# Editing a minibinder against a cold shock domain protein

The target is a cold shock domain-containing protein from Actinomycetota.

Target sequence: MQGKMLWFNEEKEHGFILTDEGERLYVHRDGFSPGEIPVGRCAHLAVQFEVVEENGERRASGVSAISKDPSPRARRRGASRAAS

Starting binder sequence: QNSFSKEEIELIIEFSETVGDMIEHAKRRGKGGITKDIIEEAYDIILDEVDDPELAKRIVLAIIQ

Predicted structure:
Amino acid sequence: MQGKMLWFNEEKEHGFILTDEGERLYVHRDGFSPGEIPVGRCAHLAVQFEVVEENGERRASGVSAISKDPSPRARRRGASRAAS
Amino acid sequence: QNSFSKEEIELIIEFSETVGDMIEHAKRRGKGGITKDIIEEAYDIILDEVDDPELAKRIVLAIIQ
Repeated sequence: MQGKMLWFNEEKEHGFILTDEGERLYVHRDGFSPGEIPVGRCAHLAVQFEVVEENGERRASGVSAISKDPSPRARRRGASRAAS
Repeated sequence: QNSFSKEEIELIIEFSETVGDMIEHAKRRGKGGITKDIIEEAYDIILDEVDDPELAKRIVLAIIQ
């Protein structure tokens, strides 16, 4: 299954993925493949993963980046999407 | 002073969904509502994205009111 990172909180060790199907899917740090845990900004990073369900809770597992060189992106300052 | 630009409104809407994720996750852990912990987490995530402390603060305050 594929999607993109929405956000990841390094201190809380969790985040969310937007799946290609439009689901906001929970991910814990332990759900990342070795060496794939995000450091710094990861919003819009393309990822692949499996969906698992434990005790009625869906989450991502085996998460890894689809591309090692993600496209550059501007920081969002005042919701600006203009090129710079 | 309470008006938001179009871009700021788009961020508020987007990060409202992020806060919703945090609330839903916390609710499954026996916590409800907007706690101090969720406010701090939201601020950190928003700040990392916008890299502007004043803007991040404005967005968080707009979401949690």

Nothing here is measured: every structure and every effect on binding is a computational prediction.

## The binder helices facing target W7, R24 and E11

The first trial makes T18→E + E49→A in the starting binder, our initial baseline, and predicted binding is greatly reduced. In the baseline, binder T18 on helix 1 rests against target W7, while binder E49 on helix 2 just grazes target R41 and A43. The variant cannot be placed reliably on the target, so there are no new contacts to read. A charged side chain may be unwelcome beside the tryptophan ring, but the two edits cannot be separated, and both are dropped.

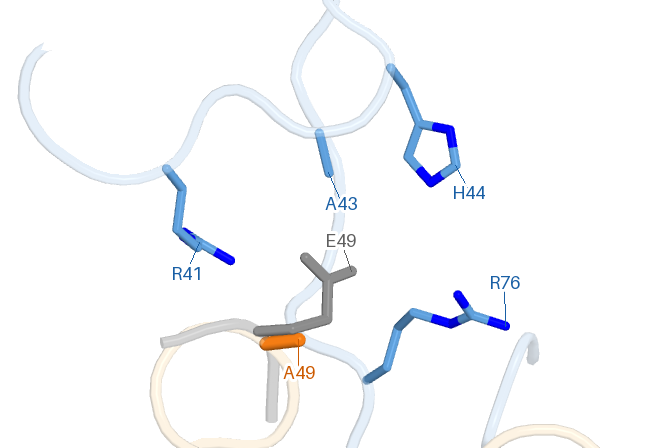
E49→A near target R41, A43, H44 and R76, with the variant laid onto the earlier pose, the old side chain gray, the new one orange and target residues blue. Throughout, dashed lines are the polar contacts of just the one model drawn; the discussion ignores those that don't recur across predictions.

Per the model, binding after E17→P + T18→N moves upward. Binder E17 forms a salt bridge with target R24, which proline only brushes. Next door, binder N18 keeps the contact with target W7 and adds a hydrogen bond to target R24. An amide oxygen can accept a bond from arginine without bringing a charge up to the ring, which may more than repay the lost bridge. Neither edit is tested alone, and both enter the baseline.

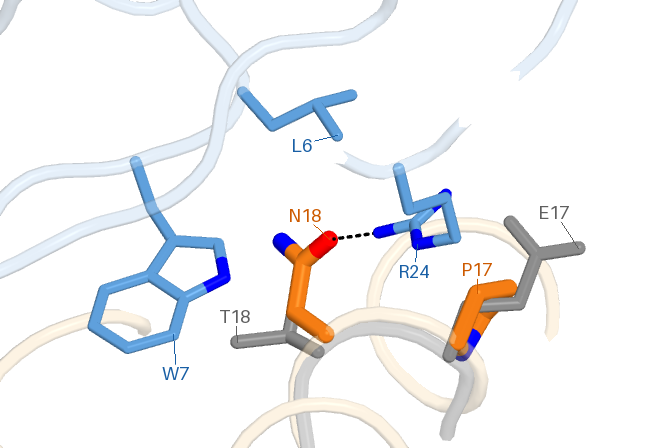
E17→P + T18→N beside target L6, W7 and R24.

The E40→K variant's predicted affinity rises above the baseline. Binder E40 has no consistent partner, whereas the lysine forms a salt bridge with target E11. That loop glutamate also lies near binder D44, so a positive charge here plausibly offsets an awkward meeting of acids. With only one edit, the credit is clear, and K40 is carried forward.

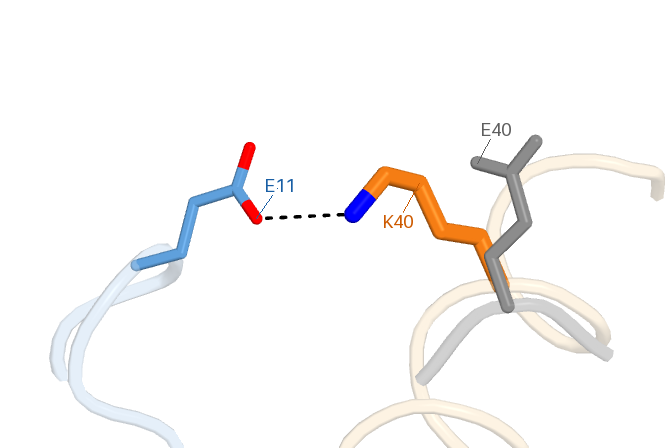
E40→K and target E11.

Following I45→V, modelled binding is essentially unaltered. Binder I45 lies against target W7 and N9, and valine, one carbon smaller, still reaches both. Elsewhere, a backbone hydrogen bond between binder D48 and target R75 disappears with no evident net cost. Either branched hydrophobic side chain seems to serve, and the baseline keeps isoleucine.

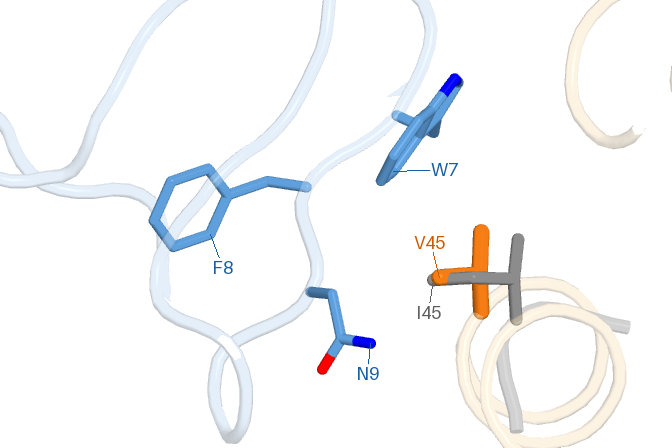
I45→V beside target W7, F8 and N9.

With N18→T + K57→L, computed binding moves downward. Threonine at binder position 18 still meets target W7 but gives up the hydrogen bond to target R24. Binder position 57, on helix 3, has no lasting contact as either lysine or leucine. The lost bond is the likelier explanation, although an effect of the leucine on the binder's own fold cannot be excluded. The baseline stands.

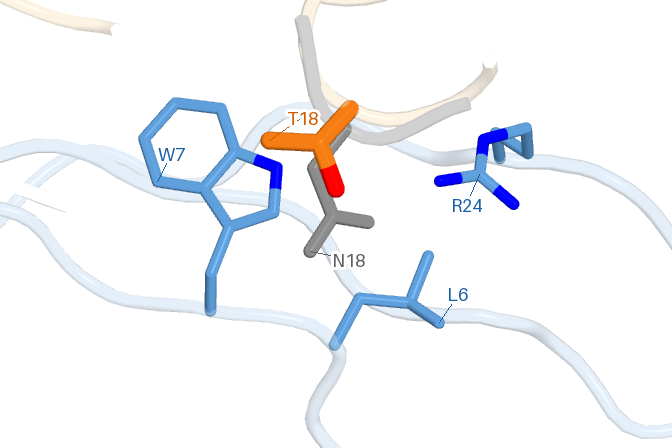
N18→T beside target L6, W7 and R24.

## The aromatic patch and the binder's periphery

The E8→D + M22→Q + E41→D variant's predicted affinity sinks far below the baseline, and its placement becomes uncertain. In the baseline, binder E8 has no regular partner and binder M22 leans on target W7. Binder E41 lies along target W7, N9 and K12 while hydrogen bonding to target N9 and H14. Aspartate keeps the charge but may be too short for those bonds, and glutamine puts a polar amide where methionine offers the ring a greasy surface. Either could matter, and none of the edits is kept.

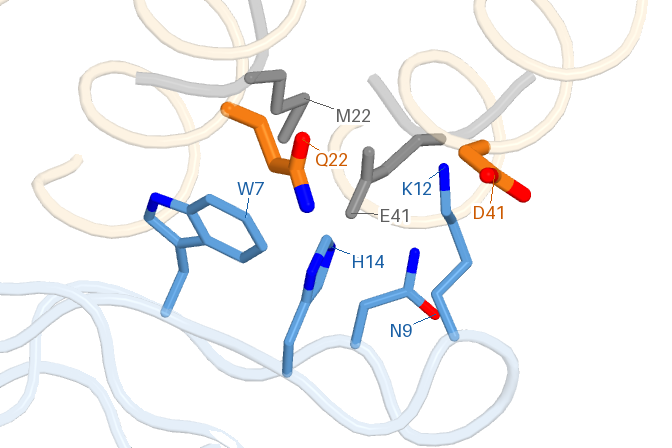
M22→Q + E41→D, overlaid on the earlier pose, with target W7, N9, K12 and H14.

Following P17→Q + L55→F, predicted binding is reduced. Glutamine at binder position 17 skims target R24 much as proline does. Binder L55 on helix 3 has a glancing contact with target A79 that phenylalanine does not maintain. Such small differences do not really explain the decline, and the baseline is retained.

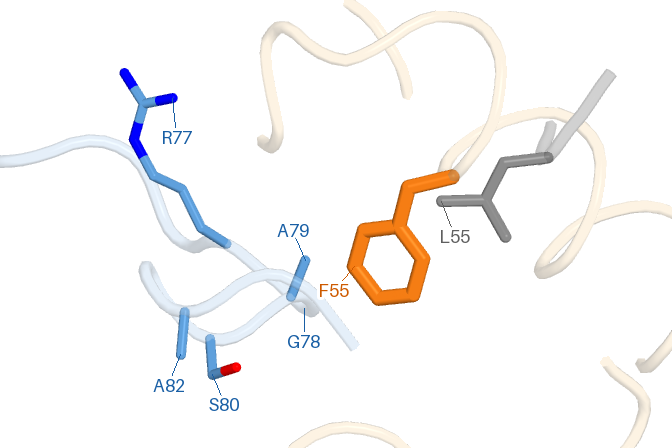
L55→F near target R77, G78, A79, S80 and A82.

In the model, P17→Q + D21→Y + R28→H sends binding sharply downward, with no trustworthy arrangement of the complex. Binder P17 and R28 only brush target R24 and E57, respectively. Binder D21 does much more: it nestles against target W7, F16 and R24, hydrogen bonds to the tryptophan and forms a salt bridge with the arginine. A bulky, neutral tyrosine could hardly reproduce that, so it is the main suspect among the three discarded edits.

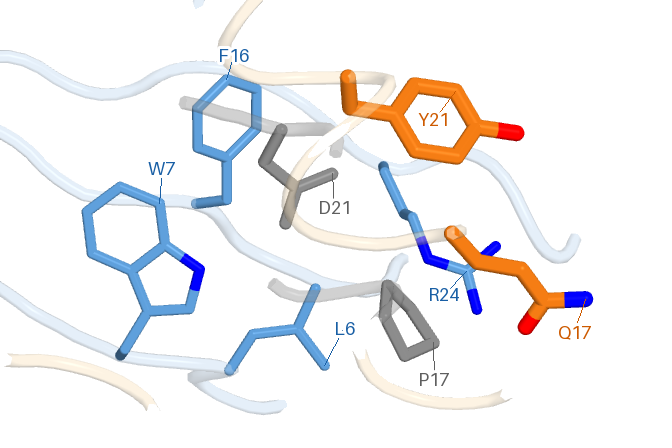
P17→Q + D21→Y with target L6, W7, F16 and R24.

The S3→P variant's affinity is expected to fall far below the baseline. Binder S3 sits in the N-terminal loop with no persistent target contact, yet the variant can no longer be positioned with confidence. Proline might disturb the backbone leading into helix 1, but the contacts offer no explanation. Serine stays.

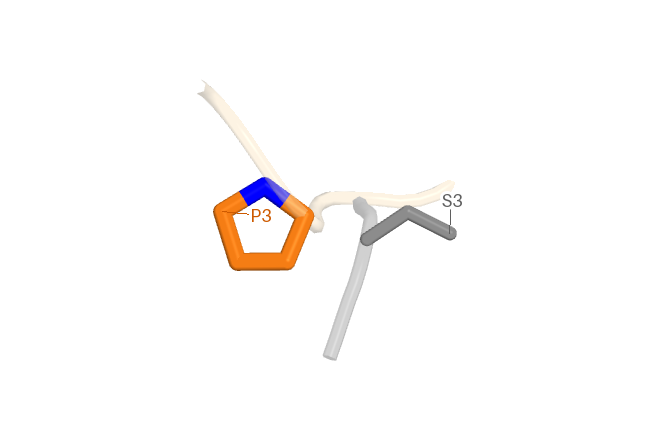
S3→P, overlaid on the earlier pose, with no target residue near enough to draw.

## Charged positions along binder helices 1 and 2

Following N18→D + E49→K + D51→M, computed binding is greatly reduced, and the model settles on no convincing complex. In the current baseline, binder E49 forms a salt bridge with target R41, and binder D51 lightly touches target R75. Lysine would turn the first attraction into repulsion, and methionine removes another acid from an arginine-rich neighbourhood. Aspartate at binder position 18 would put a charge against target W7, as glutamate would in the first trial. The blame cannot be apportioned, and all three are dropped.

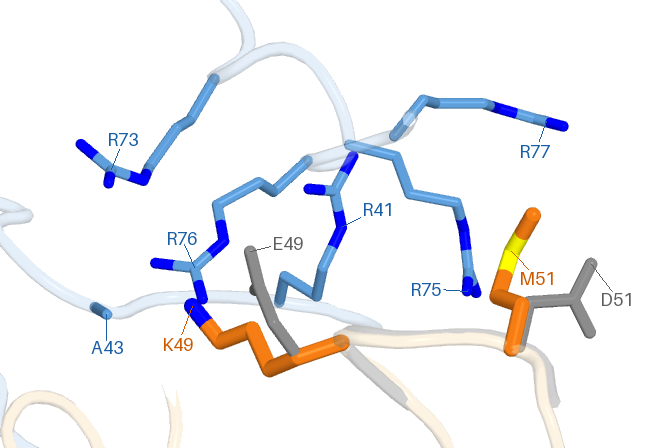
E49→K + D51→M, overlaid on the earlier pose, near target R41, A43, R73, R75, R76 and R77.

Per the model, binding after E14→Q + R29→W + E41→Y moves steeply downward, leaving the binder's position unresolved. Binder E14 has no stable partner, while binder R29 pairs with target E57 and sits near the like charge of target R59. Tryptophan would replace that arginine with uncharged bulk. Tyrosine at binder position 41 would put a large ring where the carboxylate bonds to target N9 and H14, which seems the more serious disruption. The baseline is unchanged.

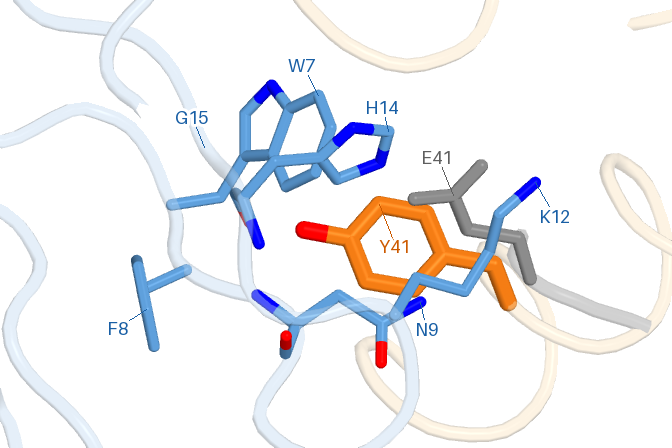
E41→Y, overlaid on the earlier pose, among target W7, N9, K12 and H14.

The D48→K variant's predicted affinity sinks far below the baseline. Binder D48 rests against target R41 and has a backbone hydrogen bond with target R75, whereas the lysine variant yields no dependable pose. A positive charge near these arginines is probably repelled, and the aspartate is kept.

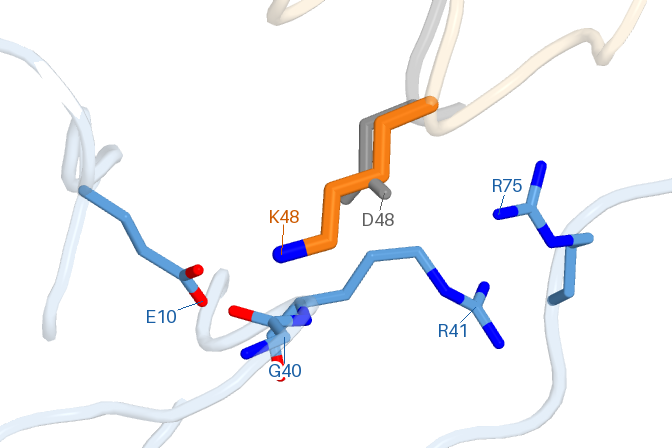
D48→K, overlaid on the earlier pose, near target E10, G40, R41 and R75.

Following E14→K + N18→I + D48→E, modelled binding is much reduced, and the binder shifts on the target. Binder K14 now grazes target H44, and binder I18 lies against target L6 and W7 but cannot make asparagine's hydrogen bond. Binder E48 still contacts target R41 and bonds to its backbone, in place of the bond to target R75. Meanwhile, binder D21 loses both its packing and its hydrogen bond with target W7, and binder K40 loses its bridge to target E11. The new local contacts apparently come at the expense of more valuable ones. Which edit drives the shift is unclear, and none is kept.

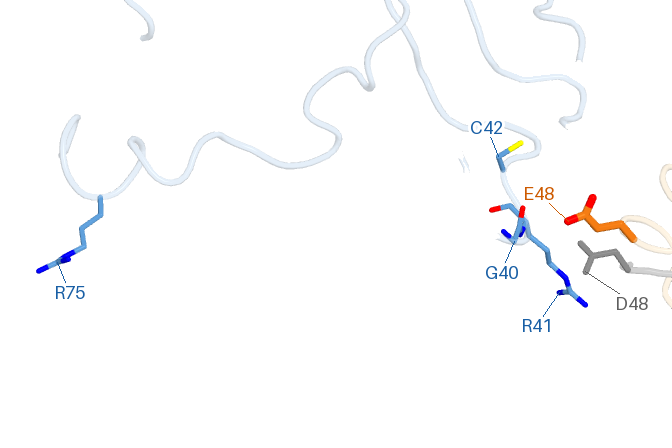
D48→E beside target G40, R41, C42 and R75.

## The edge at target E57 and the site at target N9 and H14

After Q1→S + K6→A + R29→Q, predicted binding moves upward. Binder positions 1 and 6 have no sustained target contact before or after. Glutamine at binder position 29 has none either, so it gives up the salt bridge to target E57 but also escapes the like charge of target R59. A neutral residue may suit this mixed-charge edge better, although the other edits could contribute through the binder's fold. All three join the baseline.

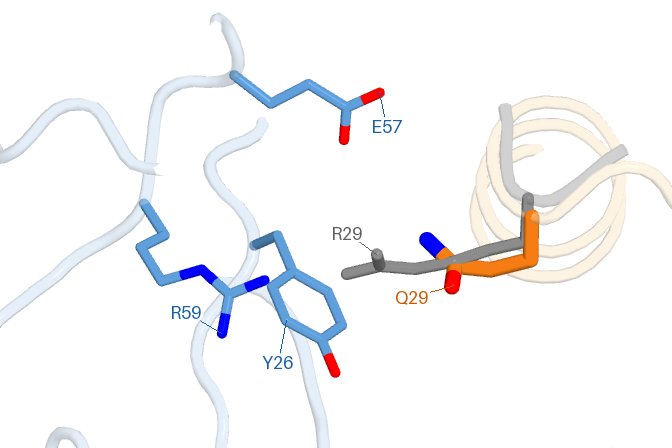
R29→Q near target Y26, E57 and R59.

The E41→R variant's computed affinity drops far below the baseline, with no credible placement on the target. This trial isolates binder position 41, previously changed only alongside others. Arginine is longer than glutamate, cannot accept hydrogen bonds from target N9 and H14 through its side chain, and would bring a positive charge toward target K12. Any of these could explain the loss, and the glutamate stays.

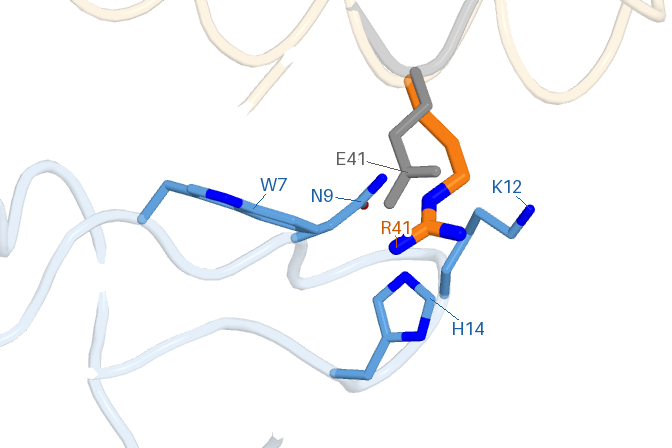
E41→R, overlaid on the earlier pose, with target W7, N9, K12 and H14.

Following P17→N + K36→E, predicted binding is about the same. Asparagine at binder position 17 makes only the same faint contact with target R24 as proline, and binder position 36 finds no regular partner with either charge. This suggests that proline itself is not essential, but the baseline is not replaced.

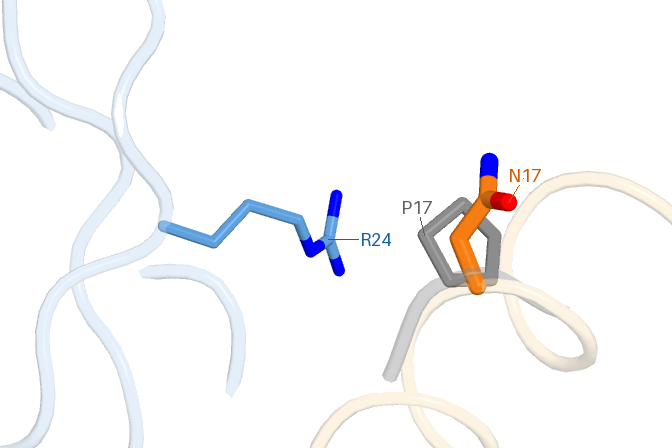
P17→N beside target R24, with the old binder laid onto the new pose.

Per the model, binding after M22→L + R28→E + E41→N moves far downward. Binder L22 still meets target W7, while binder E28 turns a marginal contact with target E57 into a close approach of like charges. Binder N41 keeps the hydrogen bonds to target N9 and H14 and the contact with target K12, but no longer lies along target W7 and N9.

The effects spread, as binder D21 loses its hold on target W7 and binder H25 leaves target H14 and bonds to target E57. Binder D44 gains packing and a hydrogen bond with target N9. The new polar contacts seem unable to compensate for a looser fit around the tryptophan and the added repulsion, though no single edit can be blamed. All three are discarded.

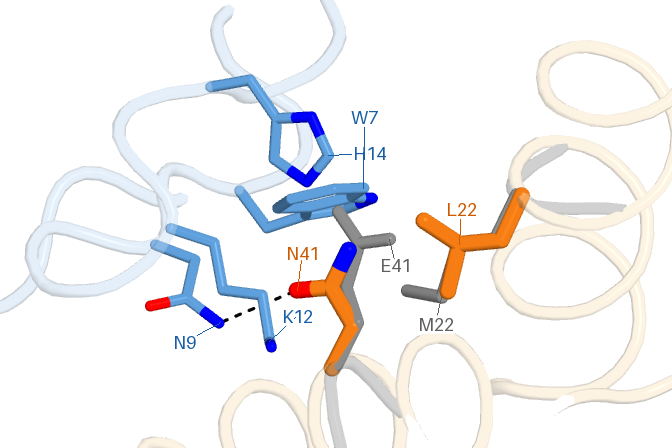
M22→L + E41→N with target W7, N9, K12 and H14, the old binder laid onto the new pose.

## The interface as a whole

The best design carries Q1→S + K6→A + E17→P + T18→N + R29→Q + E40→K. It is predicted to bind far better than the starting design, and its interface is modelled with confidence.

Final binder sequence: SNSFSAEEIELIIEFSPNVGDMIEHAKRQGKGGITKDIIKEAYDIILDEVDDPELAKRIVLAIIQ

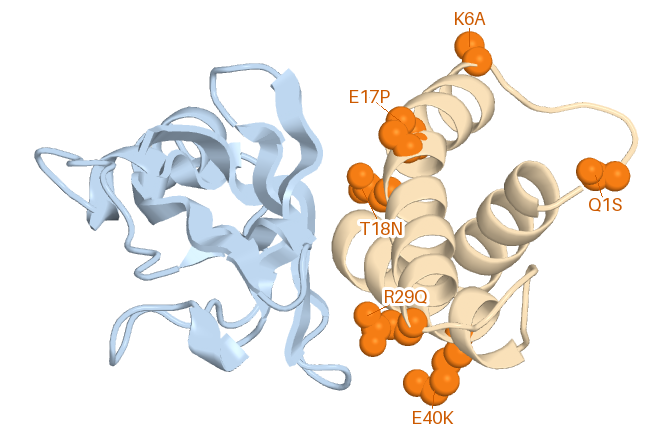
The whole final complex, with the target pale blue, the binder pale orange and side chains that differ from the start as orange spheres.

The predictions favor a binder that surrounds target W7 from two helices. Binder M22 and I45 provide hydrophobic surface, with valine about as good at 45. Binder D21 and E41 combine close packing with polar bonds, the short acid engaging target W7 and R24 and the longer one reaching target N9 and H14. Every variant that replaces either fares far worse, though only E41→R is tested alone. At binder position 18, the preferred residue is a neutral asparagine that touches the ring and bonds to target R24. Binder H25, never edited, covers target H14, F16 and Y26.

Around this centre, the predictions favor matching the local charge. That means lysine at binder position 40 for target E11, aspartate at 48 beside target R41, and possibly a neutral residue at 29 near target E57 and R59. The unedited binder D37 likewise pairs with target K12. They disfavor a positive charge at binder position 41 or 48 and proline at 3. With less certainty, since these edits come only in combinations, they also disfavor an acid at binder position 18 or 28, loss of the acid at 49, and changes that gain new contacts while loosening the fit around target W7.